# An antibody Fv against an AAA family ATPase

Our target was an AAA family ATPase from an uncultured Rikenella species, possibly just one domain of it.

Target: MIHRTLEDKLRQLATKYPFVTITGPRQSGKSTLAEMTFPDYHRVSLEDLDNRAFAAEDPRGFIATYPARTIIDEVQRVPSLLSYLQTHADRERQTGMYILTGSQNTELMEAVDQS

Starting Fv, numbered sequentially along each chain: VH: EVQLQESGPSLVKPSQTLSLTCSVTGDSISRGTWSWIRKFPGNKLEYMGYIHAGGATIYHPSLKSRISITRDTSKNQHYLQLSSVTTEDTATYYCANSNFAYWGEGTLVTVSA VL: DIVLTQSPATLSVTPGDSVSLSCRASQSIGLKLHWYQQKSHESPRLLIKYASFLESGIPSRFSGSGSGTDFTLSINSVETEDFGMYFCQQTRREPYTFGGGTKLEIK

A model of the two together, with the target as the first chain:
């Protein structure tokens, strides 16, 4: 019931913006909320060191692997990825391309929220 | 409403390639994630991997050198190929949708000389 | 790989009993634990998602609890149709893994 309201708001935001950001403390359930709201989205976590290294060392390859409809958990782990995502979203001009979660990195998360 | 159905040969010889088809009705495979899971004798389940709507694939690391998951959106089908099979690959193979609410009926594949 | 250990391996009960099934993860998986039922000659059936959320169409006698490493599936007043295998699955980290299962059987 309460989760249904938050899910409806997130779905609505995803129709308007290329990125939707979910922020909060660690273990606050933000990745679970994202997955429940967008069950058909691909899921990739940057807490996984292999995913983190891929995103950091080959961000264009990372975006080629996850070009849209993707939940990226803990995006603050690779701050440089956001610039590549922004460029990609500007070229594609689609909504709901990425759901981003983060817990620490106010500067990065503020930029994502404003886009 | 969503229905998934596995099809393919039930007997495969060692060293050959196991090939299965998952046919989907009631939903489009151009959206979401489409998974393969297998159940070994002895009730052990293994998540093999999936293909996402954008074409990205994720595979179990132990299978990465032998597995391929592909799709044909015009037929609304996705496919599993597992090369160089051994008797240890004998299992019931399932396909499932992105939230695991819908599973195929499963198909038993026996690897035997 | 995250190992899920289910206990007990077999649970023998009389219809009407209430039971609890355990799933323990080798490392924290947060809430990303799901429960499935599989009866003989059937495909797995999703019961509980994200530790505690009942899947649509599943009877309310099923419930789930836990977080981190210790998870429980509870069945209040077991019915004859509930006998079969129960599996937990984690989706916190790839590769996704399943527990070894608990067999619920009639005493």
């Amino acid at each position: 019931m309460i989760h249904r309201t938050l899910e409806d708001k997130l779905r609505q935001l995803a129709t308007k913006y290329p990125f939707v950001t979910i922020t909060g403390p660690r273990q606050s359930g933000k990745s679970t909320l994202a997955e429940m709201t967008f069950p058909d989205y691909h899921r990739v976590s940057l807490e996984d060191l292999d995913n983190r290294a891929f995103a950091a060392e080959d961000p264009r390859g990372f975006i080629a692997t996850y070009p849209a409809r993707t939940i990226i958990d803990e995006v603050q782990r690779v701050p440089s990825l956001l610039s590549y995502l922004q460029t990609h979203a500007d070229r594609e001009r689609q909504t709901g391309m990425y759901i981003l979660t983060g817990s620490q990195n106010t500067e990065l998360m503020e930029a994502v929220d404003q886009s | 409403e969503v229905q998934l159905q596995e099809s393919g040969p039930s007997l495969v010889k060692p060293s050959q390639t196991l090939s299965l088809t998952c046919s989907v009705t009631g939903d489009s495979i151009s959206r979401g994630t489409w998974s393969w899971i297998r159940k070994f004798p002895g009730n052990k389940l293994e998540y093999m991997g999936y293909i996402h709507a954008g074409g990205a694939t994720i595979y179990h690391p132990s299978l990465k050198s032998r597995i391929s998951i592909t799709r044909d959106t015009s037929k609304n089908q996705h496919y599993l190929q597992l090369s160089s099979v051994t008797t240890e690959d004998t299992a019931t193979y399932y396909c499932a949708n992105s939230n695991f609410a819908y599973w195929g009926e499963g198909t038993l594949v026996t690897v035997s000389a | 790989d995250i190992v899920l250990t289910q206990s007990p391996a077999t649970l023998s009960v009389t219809p009407g009993d209430s039971v609890s099934l355990s799933c323990r993860a080798s490392q924290s998986i947060g809430l990303k634990l799901h429960w499935y039922q599989q009866k003989s000659h059937e495909s797995p059936r999703l019961l509980i998602k994200y530790a505690s959320f009942l899947e649509s169409g599943i009877p309310s006698r099923f419930s789930g609890s836990g977080s981190g490493t210790d998870f429980t599936l509870s069945i209040n007043s077991v019915e004859t149709e509930d006998f079969g295998m129960y599996f937990c699955q984690q989706t916190r980290r790839e590769p996704y893994t399943f527990g070894g299962g608990t067999k619920l059987e009639i005493k």

Every structure and verdict you will meet is a model's prediction, not a laboratory measurement.

## The CDR2 loops and CDR-L3

We began with heavy-chain Y50→W / light-chain Y50→L, which was inferior to the starting design by the score. One CDR2 ring grew and the other became aliphatic, but neither design could be placed reliably on the target, so contacts offered no explanation.

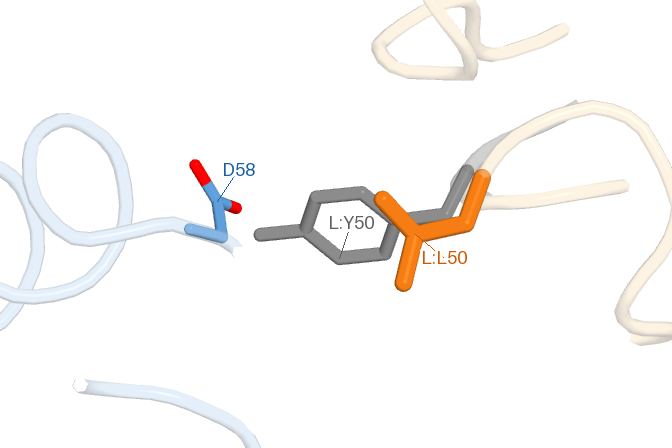
Light-chain Y50→L near target D58, the old binder laid onto the new pose, with the old side chain gray, the new orange and target residues blue. Each close-up shows one of several predicted models, with close polar atoms joined by dashes; some don't hold up in repeat predictions, and the text doesn't count them.

Next, light-chain Y50→G / R92→Y was also predicted to bind worse. It removed a ring from CDR-L2 and a charge from CDR-L3, and the placement stayed too uncertain to interpret.

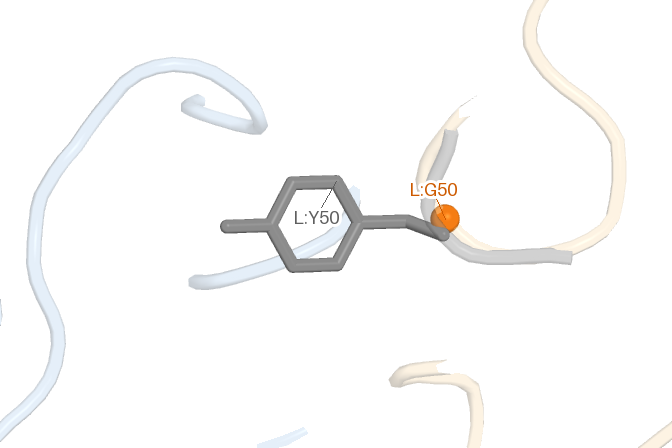
Light-chain Y50→G, the old binder laid onto the new pose, with no target residue near enough to draw.

With heavy-chain H52→I / light-chain F53→Y, the modelled interface improved greatly. A well-defined pose emerged: the isoleucine lay against target H42 and Y66, and the tyrosine against target M36. Nonpolar side chains suit such rings and methionines, though we could not divide the credit between the mutations. This mutant became the baseline.

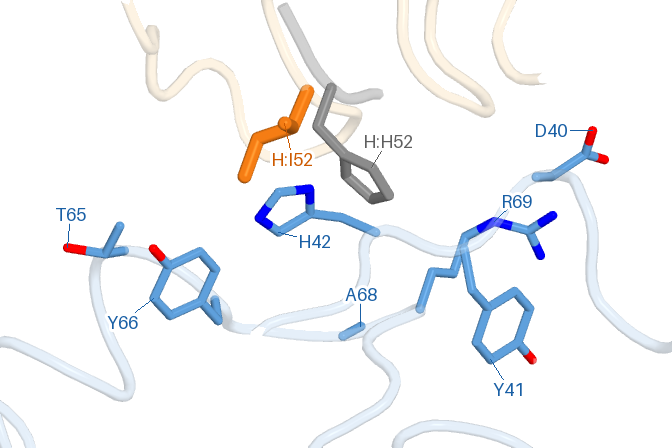
Heavy-chain H52→I among target D40, H42, T65, Y66 and R69.

On that baseline, light-chain Y53→D / R93→K was predicted to destabilize the complex severely, and the pose became uncertain. Y53 had covered target M36, while R93 had formed a salt bridge with target D48. Aspartate is a poor partner for methionine, and lysine keeps arginine's charge without its broad hydrogen-bonding head; either might have mattered.

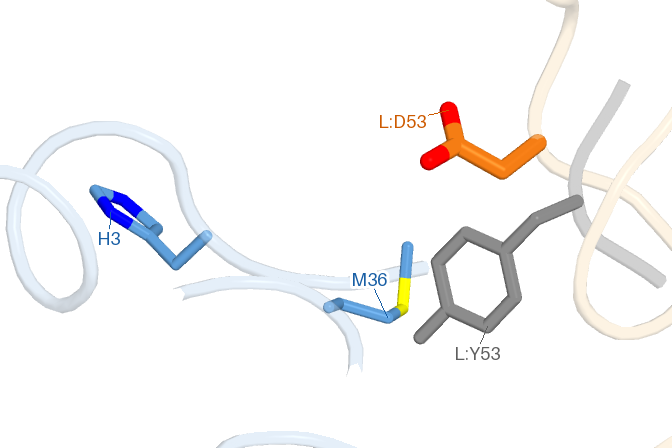
Light-chain Y53→D beside target H3 and M36.

Then came light-chain T91→D / R92→Y, and the modelled interface deteriorated sharply. Both original residues had hydrogen-bonded through their backbones to target R43, on a strand. An acid near that arginine might sound attractive, but the mutant had no dependable pose, perhaps because the new side chains disturbed the loop.

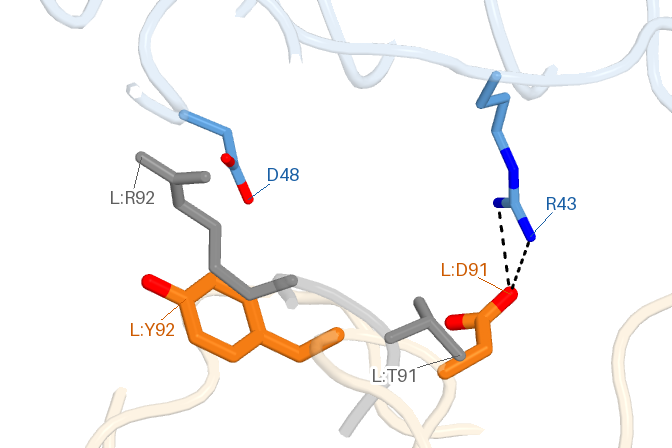
Light-chain T91→D / R92→Y with target R43 and D48.

Light-chain Y50→N / E94→Q was predicted to bind far worse, again without a clear placement. Y50 had rested on target helix residues T32, E35 and M36 and hydrogen-bonded to E35, whereas E94 had only grazed target H42. Losing the ring seemed the likelier cause, although it was not tested alone.

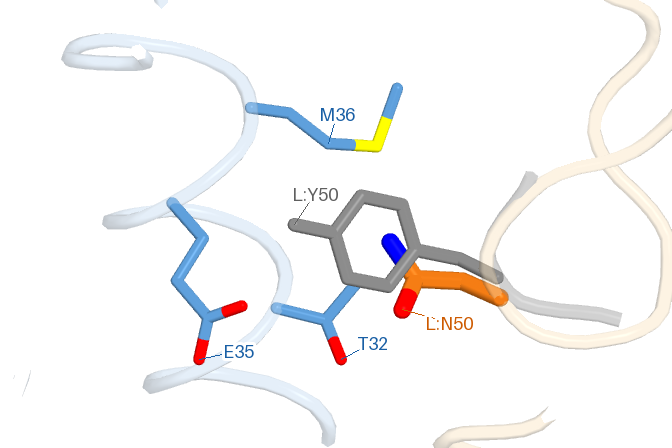
Light-chain Y50→N by target T32, E35 and M36, the mutant laid onto the earlier pose.

## CDR-H3 and the CDR1 loops

For heavy-chain S98→R / light-chain R92→D, the score was essentially unchanged. The serine had brushed target P39 and D40; the arginine formed a salt bridge with target E35 and hydrogen bonds to the backbone of target P39 and Y41. Light-chain D92 kept the backbone bond to target R43 without the like charge. However, light-chain K32 lost its own bridge to E35, so gains and losses may have cancelled. We kept the baseline.

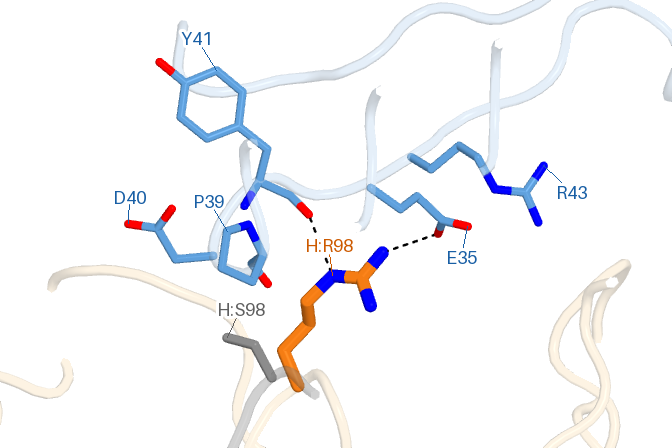
Heavy-chain S98→R with target E35, P39, D40, Y41 and R43.

Heavy-chain R31→L / F100→R was predicted to stabilize the complex. R31, in CDR-H1, had only skimmed target R69; leucine settled against it and made a backbone hydrogen bond, plausibly helped by the removal of a positive charge. Position 100 had no persistent contact before or after, leaving its contribution unexplained. Both mutations entered the baseline.

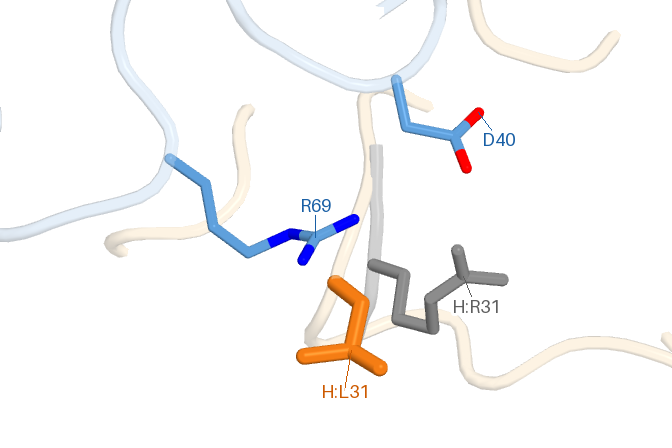
Heavy-chain R31→L beside target D40 and R69.

The mutant heavy-chain T33→D / light-chain K32→H proved far inferior by the score. The aspartate turned a glancing contact with target H42 into a hydrogen bond. But K32 had hydrogen-bonded to target S31 and formed a salt bridge with E35, and histidine, shorter and mostly neutral, managed only a hydrogen bond to E35 while still touching R43. Heavy-chain L31 and light-chain R92 also lost their backbone bonds, and heavy-chain N99 left target P39, suggesting a wider shift.

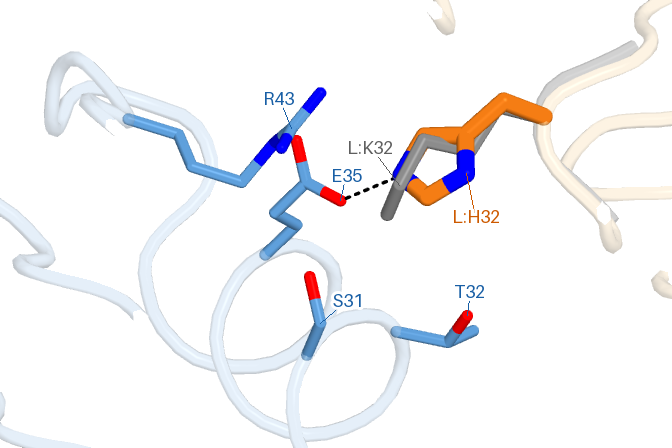
Light-chain K32→H with target S31, T32, E35 and R43.

## Around target M36, H42 and R69

After heavy-chain Y50→I / light-chain Y53→H, the modelled interface deteriorated badly and the pose lost definition. The tyrosines had lain against target H42 and target M1 and M36, respectively. Smaller replacements may have covered those surfaces too poorly.

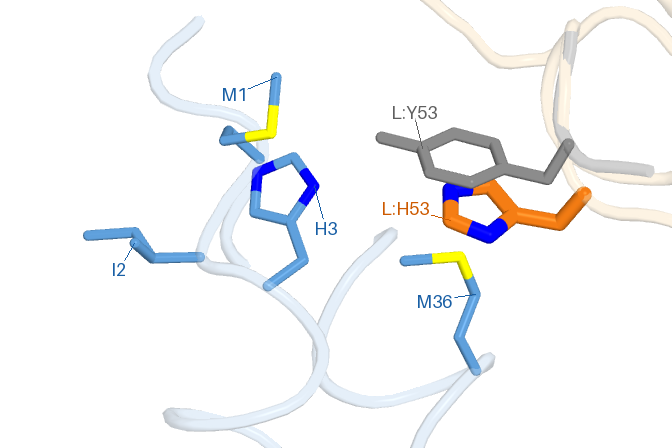
Light-chain Y53→H near target M1, I2, H3 and M36.

Heavy-chain L31→D / A56→T was predicted to bind much worse. The aspartate kept leucine's contacts with target R69 but formed no salt bridge. Threonine went beyond alanine's faint touch on target T65 to hydrogen-bond with its backbone, and heavy-chain S98 gained a bond to the backbone of target P39. These contacts did not explain the decline.

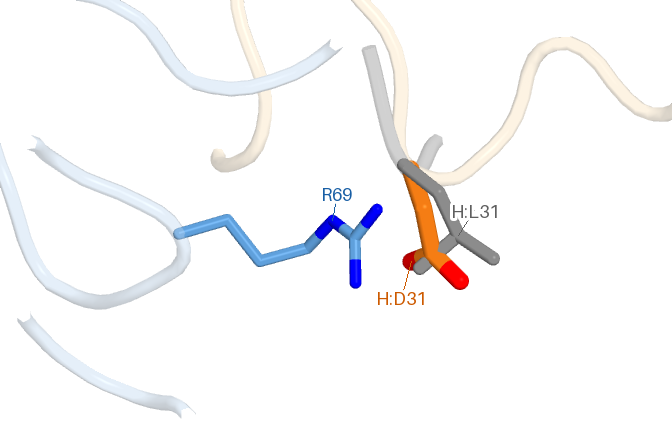
Heavy-chain L31→D next to target R69.

Heavy-chain N99→I / light-chain Y53→F was predicted to destabilize the complex greatly, leaving no trustworthy pose. N99 had leaned on target P39, and Y53 on target M1 and M36. Phenylalanine lacks only the hydroxyl, so either that group mattered or a branched, nonpolar residue suited CDR-H3 poorly.

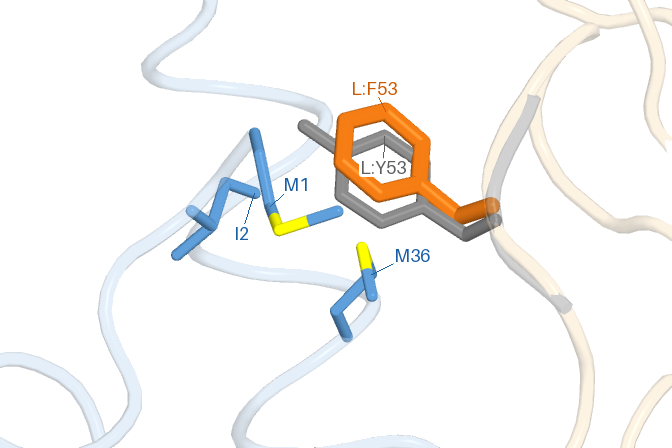
Light-chain Y53→F near target M1, I2 and M36, the mutant laid onto the earlier pose.

## The CDR1 loops and the heavy-chain CDR2 and CDR3

By the score, heavy-chain G32→A / light-chain K32→R was far inferior. Arginine kept the bridge to target E35 and added one to D73, but lost the bond to S31 and remained near positive R43. Alanine, like glycine, hardly reached the target, and heavy-chain S98 gained its bond to target P39. Lysine's fit or glycine's flexibility may have outweighed the additions.

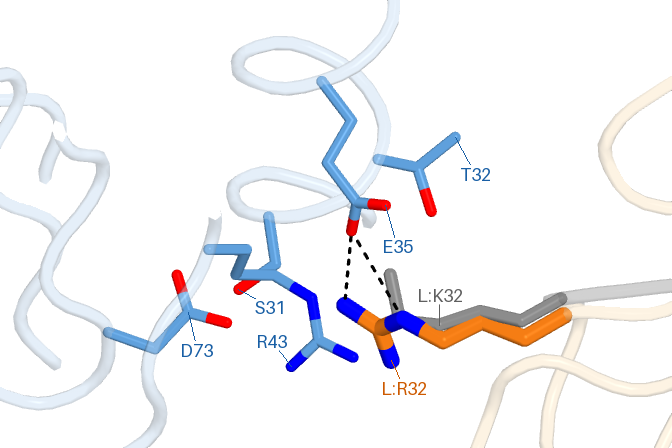
Light-chain K32→R with target S31, T32, E35, R43 and D73.

With heavy-chain D27→P / I52→T, the modelled interface deteriorated steeply. Proline removed a negative charge near target D40, and heavy-chain S98 again bonded to target P39. Yet threonine, smaller and more polar than isoleucine, touched target H42 without reaching Y66. That lost cover, or proline's constraint on CDR-H1, could have been responsible.

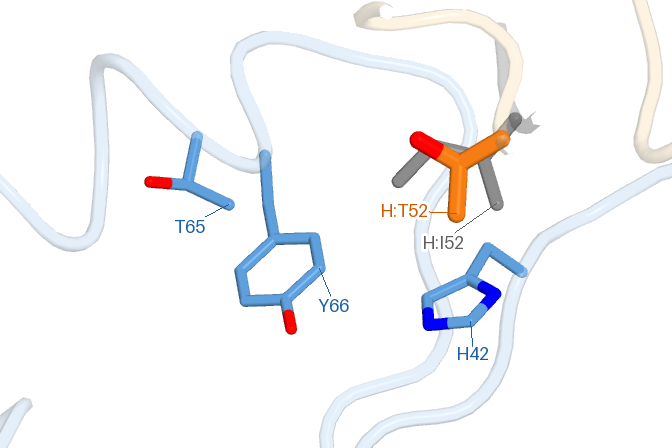
Heavy-chain I52→T with target H42, T65 and Y66.

Heavy-chain S98→T / N99→R was predicted to bind better. Where asparagine had simply rested on target P39, arginine also lay against E35 and hydrogen-bonded to the backbone of E35, F38 and Y41; its long side chain is well suited to exposed carbonyls. Heavy-chain R100 now met target P39 and formed a salt bridge with D40. These gains presumably outweighed position 98 leaving D40 and heavy-chain L31 losing its backbone bond. Both mutations were kept.

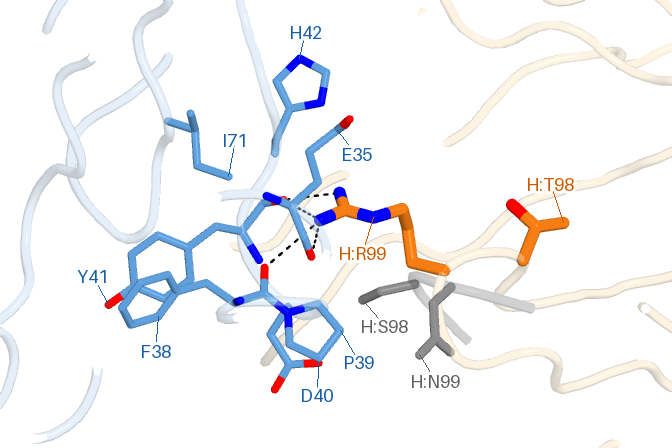
Heavy-chain S98→T / N99→R with target E35, F38, P39, D40 and Y41.

## The whole interface

That last mutant was the best overall, with a confidently modelled interface, and was predicted to bind far better than the start. It carried heavy-chain R31→L / H52→I / S98→T / N99→R / F100→R and light-chain F53→Y.

Final Fv: VH: EVQLQESGPSLVKPSQTLSLTCSVTGDSISLGTWSWIRKFPGNKLEYMGYIIAGGATIYHPSLKSRISITRDTSKNQHYLQLSSVTTEDTATYYCANTRRAYWGEGTLVTVSA VL: DIVLTQSPATLSVTPGDSVSLSCRASQSIGLKLHWYQQKSHESPRLLIKYASYLESGIPSRFSGSGSGTDFTLSINSVETEDFGMYFCQQTRREPYTFGGGTKLEIK

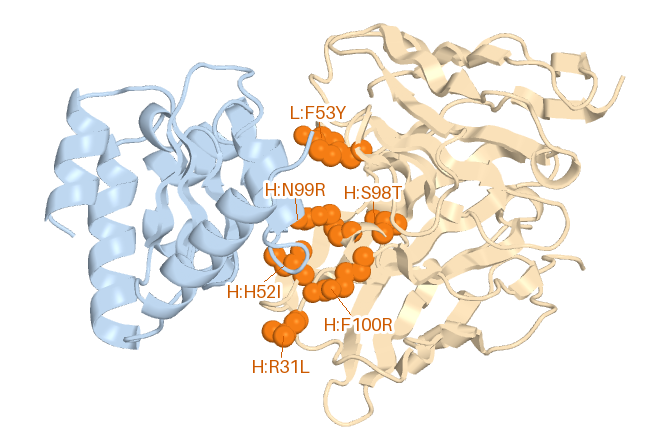
The final complex, target pale blue and binder pale orange, with side chains that differ from the start as orange spheres.

So what did this target want? Mutations always came in pairs, so individual preferences remain inferences. Along the target's S31–M36 helix, the predictions favored light-chain K32 for S31 and E35, with tyrosines at light-chain 50 and 53 covering M36. At the adjoining loop, they favored heavy-chain arginines: R99 for the backbone and R100 for D40.

Over target H42 and Y66, they favored aromatic and nonpolar cover from heavy-chain Y50 and I52, with heavy-chain L31 beside target R69. Light-chain T91 and R92 offered their backbones to target R43, and light-chain R93 supplied the charge for target D48.

The predictions argued against shrinking those tyrosines or the isoleucine, replacing light-chain K32 even with arginine, or adding an acid merely because a target arginine lay nearby. They favored preserving this fit, since extra hydrogen bonds and salt bridges did not by themselves make a better design.